Q: The target is a DUF4333 domain-containing protein from Agromyces sp. Root81.

Target sequence: MLGCTLGLFGCASGQSVPTATGAAVAAVVADTVELQVDIRPSVDCGDERVGITDGTVVDCTVTDPTDELSYDARVRIINPDGGDRYSVSLDVANDPKH

Starting binder sequence: SNEPDYLVVFIKLKDKKVPLLFIAPKEKPKIKIDKENNRIIVFENGIAVSIPRSEIKSVKFMLATKKLAKKILKEWLELVKAA

Folding the sequences together gives this model.
């Protein structure tokens, strides 16, 4: 970045990477959990946009609606198609957040 | 099939380095939480495996193609043999 004159690469390149909102990722996570466990959790993945690239990590909180306990969930984007489609790998901690 | 039709579940245990691995077609829910007995129940090939939640560090799951699921199983078997 600094090794280029100001605006050289930023002006000339289409550096657009597809992004998803935290809400969109949360919906994918909720769908994934519901498919596997047959219970749809509340999911909070924050408000920031993330790039839809292979290996992108999003840290989310998953809340079980039956007891309101929350769990840390590490979400990894996998198999992006270059657009707005992707899958997730979901690693949910077993011990609840306090 | 090139479609991600398989569910892959790793159950990471608190005191063991090699996780439990379950692979099944994704058609039905494969994980049940038994809150009364504090266990997680995983269904594989019509068999229910019950695991005490006290032993579990985390549960990781993803959808995989048949080819990826076979690769994951092969790699896991090597880990089991080395342990």
């Amino acid at each position: 970045m600094l090794g280029c004159t100001l605006g050289l690469f930023g002006c000339a390149s289409g550096q657009s990477v597809p992004t998803a909102t935290g809400a969109a990722v949360a919906a994918v996570v909720a769908d994934t959990v519901e498919l596997q466990v047959d219970i749809r959790p509340s999911v909070d993945c924050g408000d920031e946009r993330v790039g839809i690239t292979d290996g992108t990590v999003v840290d989310c909180t998953v809340t079980d609606p039956t007891d309101e306990l929350s769990y840390d969930a590490r979400v990894r984007i996998i198999n992006p198609d270059g657009g707005d489609r992707y899958s997730v790998s979901l690693d949910v901690a077993n011990d609840p957040k306090h | 099939s090139n479609e991600p039709d398989y569910l892959v579940v790793f159950i990471k245990l608190k005191d063991k380095k090699v996780p439990l691995l379950f692979i099944a077609p994704k058609e039905k829910p494969k994980i049940k939480i038994d809150k009364e007995n504090n266990r997680i129940i995983v269904f594989e090939n019509g068999i229910a495996v019950s695991i005490p939640r006290s032993e579990i560090k985390s549960v990781k799951f993803m959808l995989a193609t048949k080819k990826l699921a076979k690769k994951i199983l092969k790699e896991w078997l090597e880990l089991v043999k080395a342990a």

All structures and binding outcomes here are computed predictions, with no experiments behind them.

The first candidate is I31V. The binder's Ile31 makes a backbone hydrogen bond with Gln36 and rests against Val37, both in a target helix. True or false: the variant and the starting design bind about equally?

A: True, by prediction. Valine keeps both contacts, so a smaller branched, nonpolar side chain seems sufficient. The starting design remains the best so far.

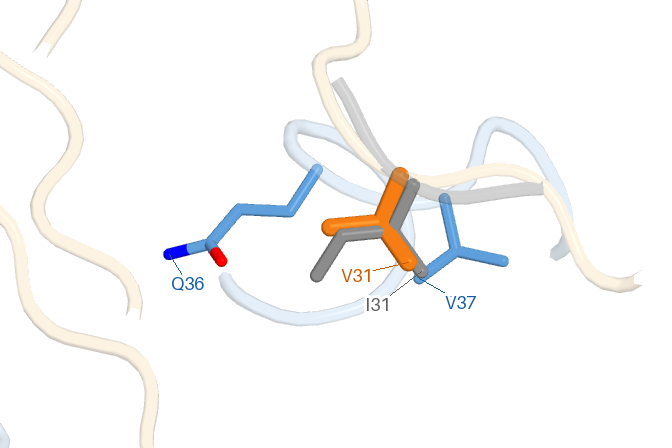
I31V beside target Gln36 and Val37, with the old side chain gray, the new one orange and the target's residues blue. Throughout, dashed lines are the polar contacts of just the one model drawn; the text goes by what most predictions agree on, which may be fewer bonds.

Q: Arg53, in a binder loop, hydrogen-bonds to the target's Tyr71 and Asn94. Is R53M worth synthesizing if I want tighter binding?

A: No, it is predicted to bind worse. Methionine keeps only the bond from its backbone to Asn94. It also lacks arginine's positive charge, which may matter near acidic target residues such as Asp95.

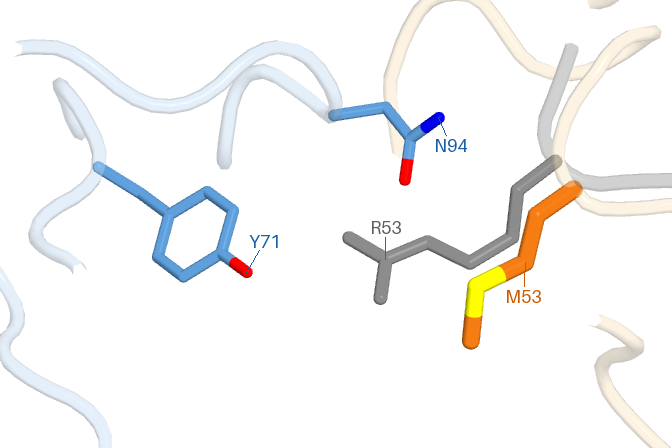
R53M with the target's Tyr71 and Asn94.

Q: In the binder's loops, Lys14 forms a salt bridge with target Asp95, while Lys35 pairs with target Asp64 and Asp67 and hydrogen-bonds to Thr66. Before I order K14N+K35T, does it hurt binding?

A: Yes, predicted binding suffers greatly, and no reliable bound arrangement emerges. Removing two positive charges that face acidic loops is the likely cause, though neither change can be blamed separately.

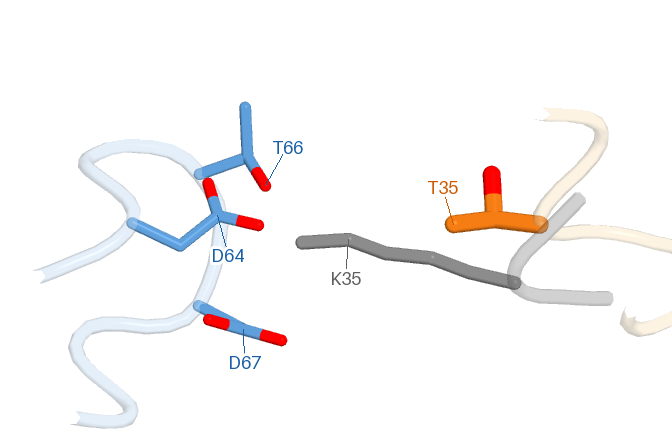
K35T with the target's Asp64, Thr66 and Asp67.

Q: Back at the binder's Arg53, the partner of target Tyr71 and Asn94, how would you characterise R53K?

A: Neutral: predicted binding is about the same, and the change is not kept. Like methionine, lysine retains only the backbone bond to Asn94, yet it fares better. That suggests positive charge matters more here than arginine's particular hydrogen bonds.

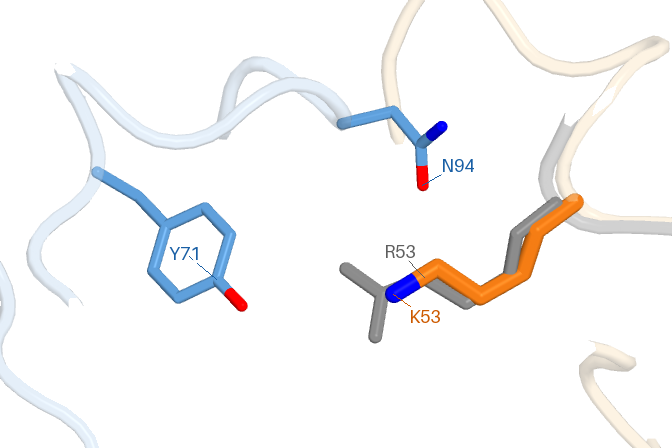
R53K with the target's Tyr71 and Asn94.

Q: Ser58, on the binder's sixth strand, hydrogen-bonds to target Asp91. Does S58W favour binding or disfavour it?

A: It strongly disfavours it in the prediction, which cannot place the binder with confidence. Tryptophan removes the small hydroxyl partner for Asp91, and its bulk may disturb the pairing of binder and target strands.

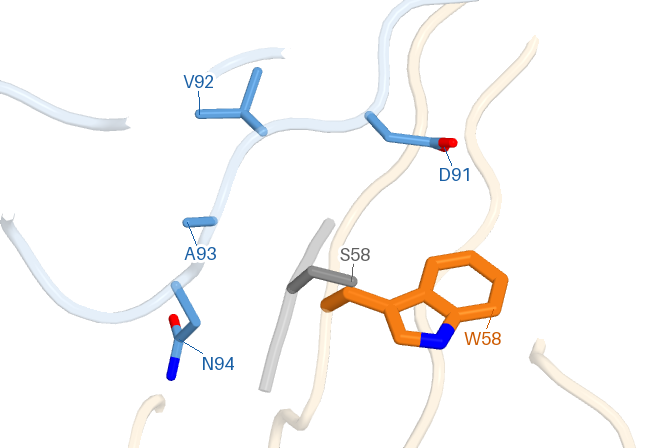
S58W with the target's Asp91, Val92, Ala93 and Asn94.

Q: The binder's loop residue Ile56 lies against target Asn94 and bonds to it through the backbone. With I56M, would the binder hold on more firmly?

A: No, it is expected to hold about as firmly as before. Methionine preserves both contacts, perhaps because its flexible, nonpolar chain fits the same space. Isoleucine stays.

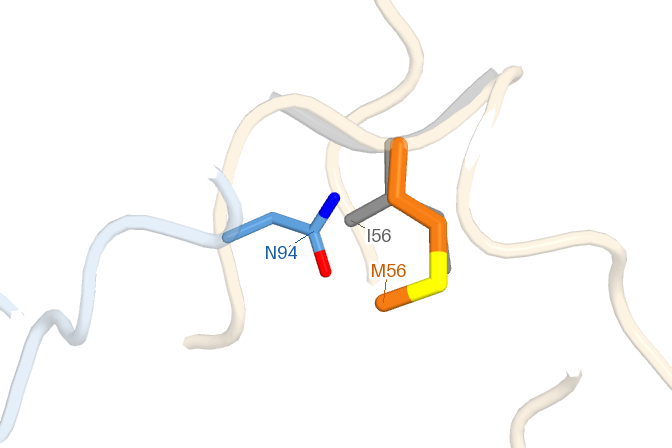
I56M with the target's Asn94.

Q: R53N+K57L alters the binder's Arg53, which bonds to target Tyr71 and Asn94, and its Lys57, whose backbone pairs with that of Asn94. True or false: this candidate binds about as well as the best design so far?

A: False; it is predicted to bind worse. Both positions keep their backbone bonds to Asn94, but arginine's side-chain bonds disappear. Lost positive charge is again a plausible reason, though each change removes a charge and their shares are unknown.

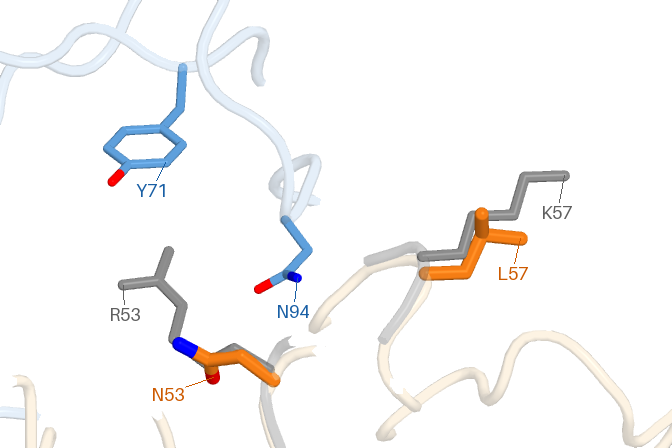
R53N+K57L with the target's Tyr71 and Asn94.

Q: R53L puts leucine in place of that same arginine, next to target Tyr71 and Asn94. Is it worth making for tighter binding?

A: No, its modelled binding is weaker. Leucine keeps just the backbone bond to Asn94. Elsewhere, binder Lys35 gains a bond to Tyr71, but binder Ile31 loses its hold on the target helix. As with methionine, an uncharged side chain seems a poor substitute.

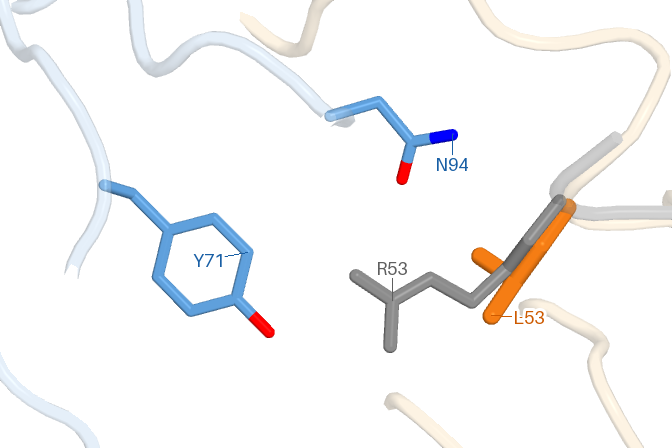
R53L with the target's Tyr71 and Asn94.

Q: Binder Ile31 contacts target Gln36 and Val37, and binder Val59 pairs backbone to backbone with target Val92. Before I31N+V59Q goes on the order sheet, does it harm binding?

A: Yes, predicted binding falls sharply, leaving no dependable complex to inspect. Backbone bonds need no particular side chain, but two polar replacements may upset the nonpolar packing that positions these strands. Either change or both could be responsible.

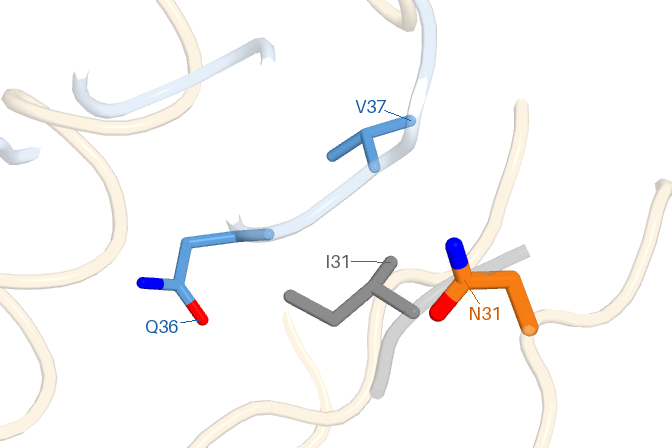
I31N, overlaid on the earlier design's pose, with the target's Gln36 and Val37.

Q: What is the effect of R53K+I56L? Both original binder residues contact target Asn94, and the arginine also reaches target Tyr71.

A: Unfavourable: computed binding suffers. Both new residues still contact Asn94, and the Tyr71 bond is lost, as it is with R53K alone. Since that single change is neutral, suspicion falls on I56L or the combination, but the contacts do not explain the drop.

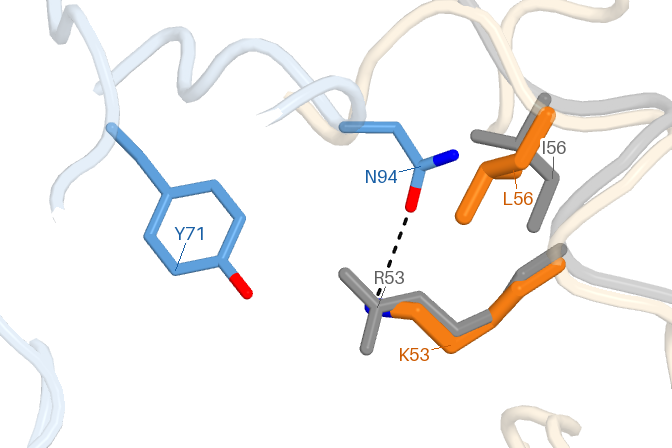
R53K+I56L with the target's Tyr71 and Asn94.

Q: Binder Ile56 sits against target Asn94, while Leu63, on the binder's sixth strand, only grazes target Gln36 and Ile78. Does I56E+L63Y help or hinder binding?

A: It hinders it severely, according to the prediction, and the binder's placement becomes uncertain. Glutamate brings negative charge toward an acidic region, and tyrosine may crowd the target helix. This candidate cannot separate those possibilities.

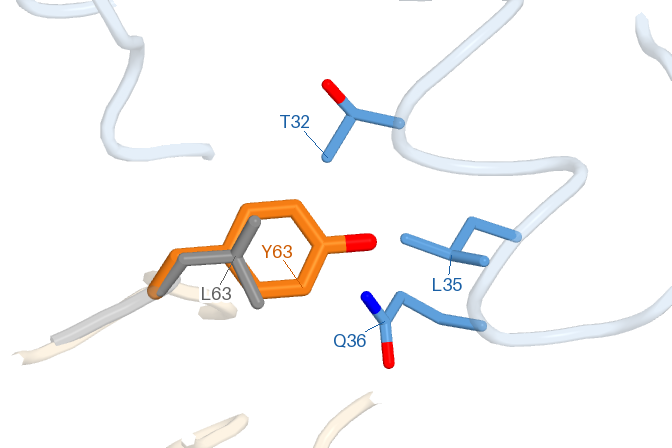
L63Y, overlaid on the earlier design's pose, with the target's Thr32, Leu35 and Gln36.

Q: Binder Phe61 nestles among target Thr32, Val33, Gln36 and Leu90, and pairs with the Leu90 backbone. R53D+F61W replaces it along with the arginine that bonds to target Tyr71 and Asn94. Would that give a firmer grip?

A: No, the predicted grip is far weaker, with no trustworthy bound structure. Aspartate reverses a charge that seems useful, and tryptophan may be too large for the space between the target's helix and strand. The loss cannot be assigned to either alone.

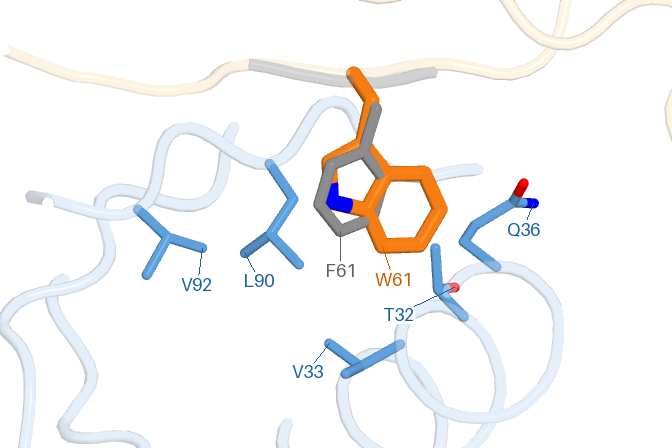
F61W, overlaid on the earlier design's pose, with the target's Thr32, Val33, Gln36, Leu90 and Val92.

Q: Lys60, on the binder's sixth strand, leans on target Asp91. True or false: K60Y leaves binding about the same?

A: True, as modelled. Tyrosine lies against target Ser89 and Asp91 and hydrogen-bonds to Ser89, which may simply offset whatever lysine contributes. The starting sequence is still the best design so far.

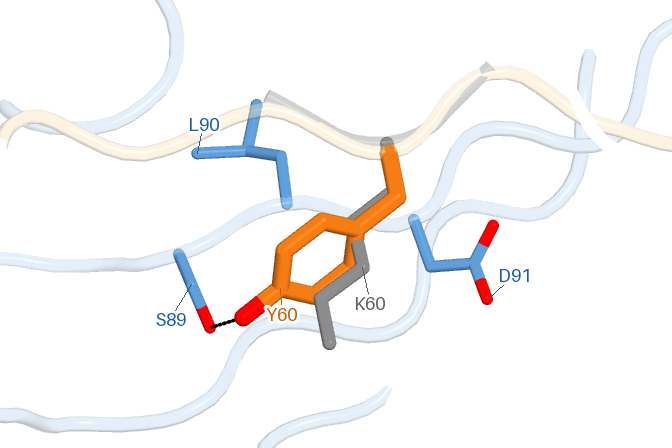
K60Y with the target's Ser89, Leu90 and Asp91.

Q: K60T+L63P replaces that lysine beside target Asp91, plus the leucine that brushes target Gln36 and Ile78. Is it worth synthesizing for tighter binding?

A: Yes, likely so. It is predicted to bind better and becomes the best design so far. Binder Thr60 hydrogen-bonds to Asp91, and binder Pro63 meets target Val88. Farther off, binder Lys30 gains a bond to the backbone of target Leu35 and a salt bridge with target Asp38, while the backbone of binder Lys26 bonds to Gln36. Threonine suits strands and proline restricts the backbone, so together they may seat the binder better, but neither earns the credit alone.

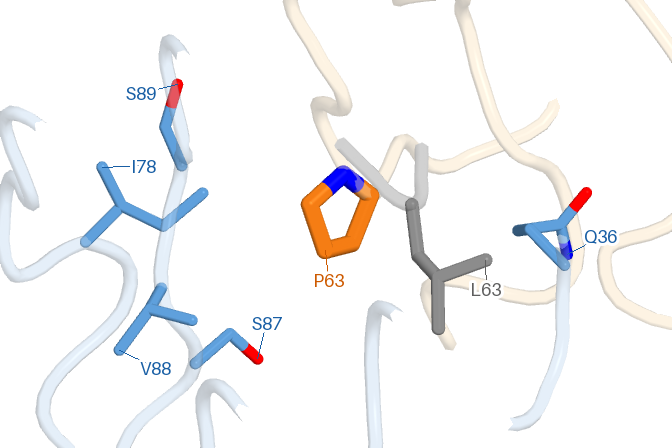
L63P with the target's Gln36, Ile78, Ser87, Val88 and Ser89.

Q: Leu7, on the binder's first strand, touches target Gln36. Before I order the design with L7N added, does that change hurt binding?

A: No, it is predicted to help, and it joins K60T+L63P in the best design so far. Asparagine still touches Gln36. Binder Glu27 now meets target Leu35, and binder Phe61 adds contacts with target Thr32 and Val37, although the binder's recent Lys26 and Pro63 contacts are lost. A smaller, polar neighbour for Gln36 may let the target helix settle more snugly.

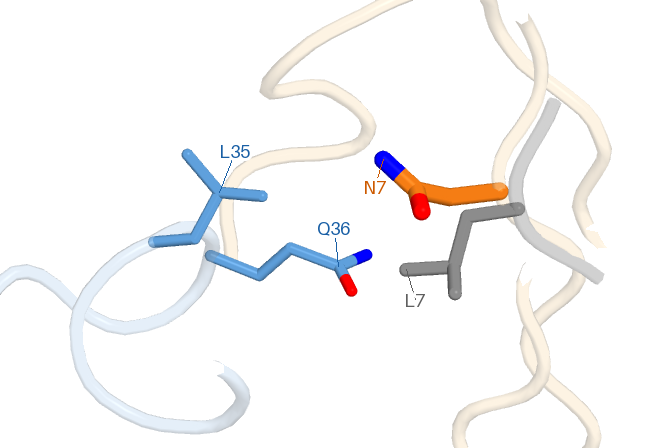
L7N with the target's Leu35 and Gln36.

Q: Val9, also on the binder's first strand, makes only glancing contact with target Gln36. The binder's own Glu36, in a loop, has no consistent target partner. How would you characterise V9T+E36K?

A: Strongly unfavourable: predicted binding is far worse, so neither change is kept. Binder Thr9 gains a hydrogen bond to target Gln36, and packing on target Leu35 and Thr32 passes from binder Glu27 and Phe61 to binder Lys26 and Pro63. These shifts do not readily explain so large a loss or show which change causes it.

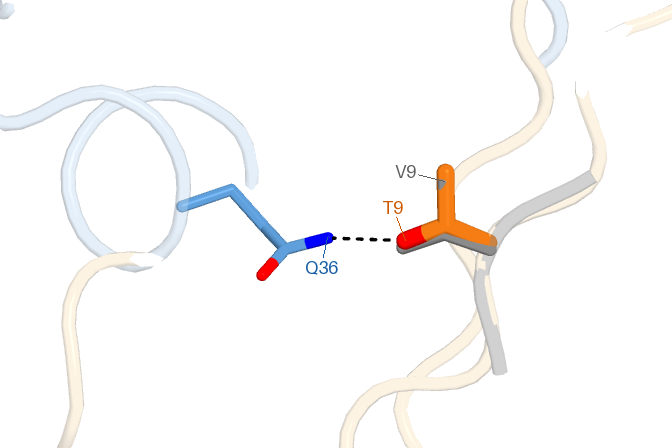
V9T with the target's Gln36.

Q: Which design is best overall?

A: The one carrying L7N+K60T+L63P. It is predicted to bind far better than the starting design, and its interface is modelled with confidence.

Final binder sequence: SNEPDYNVVFIKLKDKKVPLLFIAPKEKPKIKIDKENNRIIVFENGIAVSIPRSEIKSVTFMPATKKLAKKILKEWLELVKAA

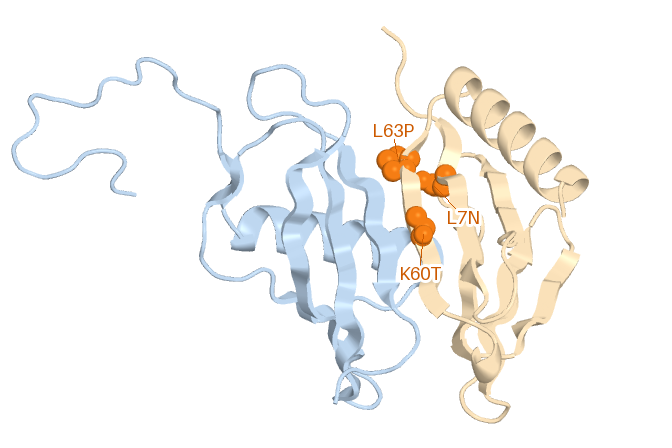
The whole final complex, with the target pale blue, the binder pale orange and the side chains changed by L7N+K60T+L63P as orange spheres.

Q: What does this target want from a binder?

A: The predictions favour a strand that pairs with the target's own, with the backbones of binder Lys57, Val59 and Phe61 bonding to target Asn94, Val92 and Leu90. Along it, the small hydroxyl side chains of binder Ser58 and Thr60 meet target Asp91. Nonpolar packing comes from binder Phe61 between the target's helix and strand, binder Met62 against target Ile78, and binder Ile31 and Ile33 against target Val37. Asparagine is preferred to leucine at binder position 7, and Thr60 and Pro63 are favoured as a pair.

They also favour positive charge facing the target's acidic surface. Binder Lys12, Lys14, Lys30 and Lys35 all form salt bridges, and position 53 does best with arginine or lysine.

The predictions argue against uncharged residues at binder position 53 and tryptophan at 58. Other warnings come only from paired changes: removing the lysines at 14 and 35, making 31 and 59 polar, combining an acidic residue at 53 or 56 with a larger aromatic on the pairing strand, and the pairs R53K+I56L and V9T+E36K.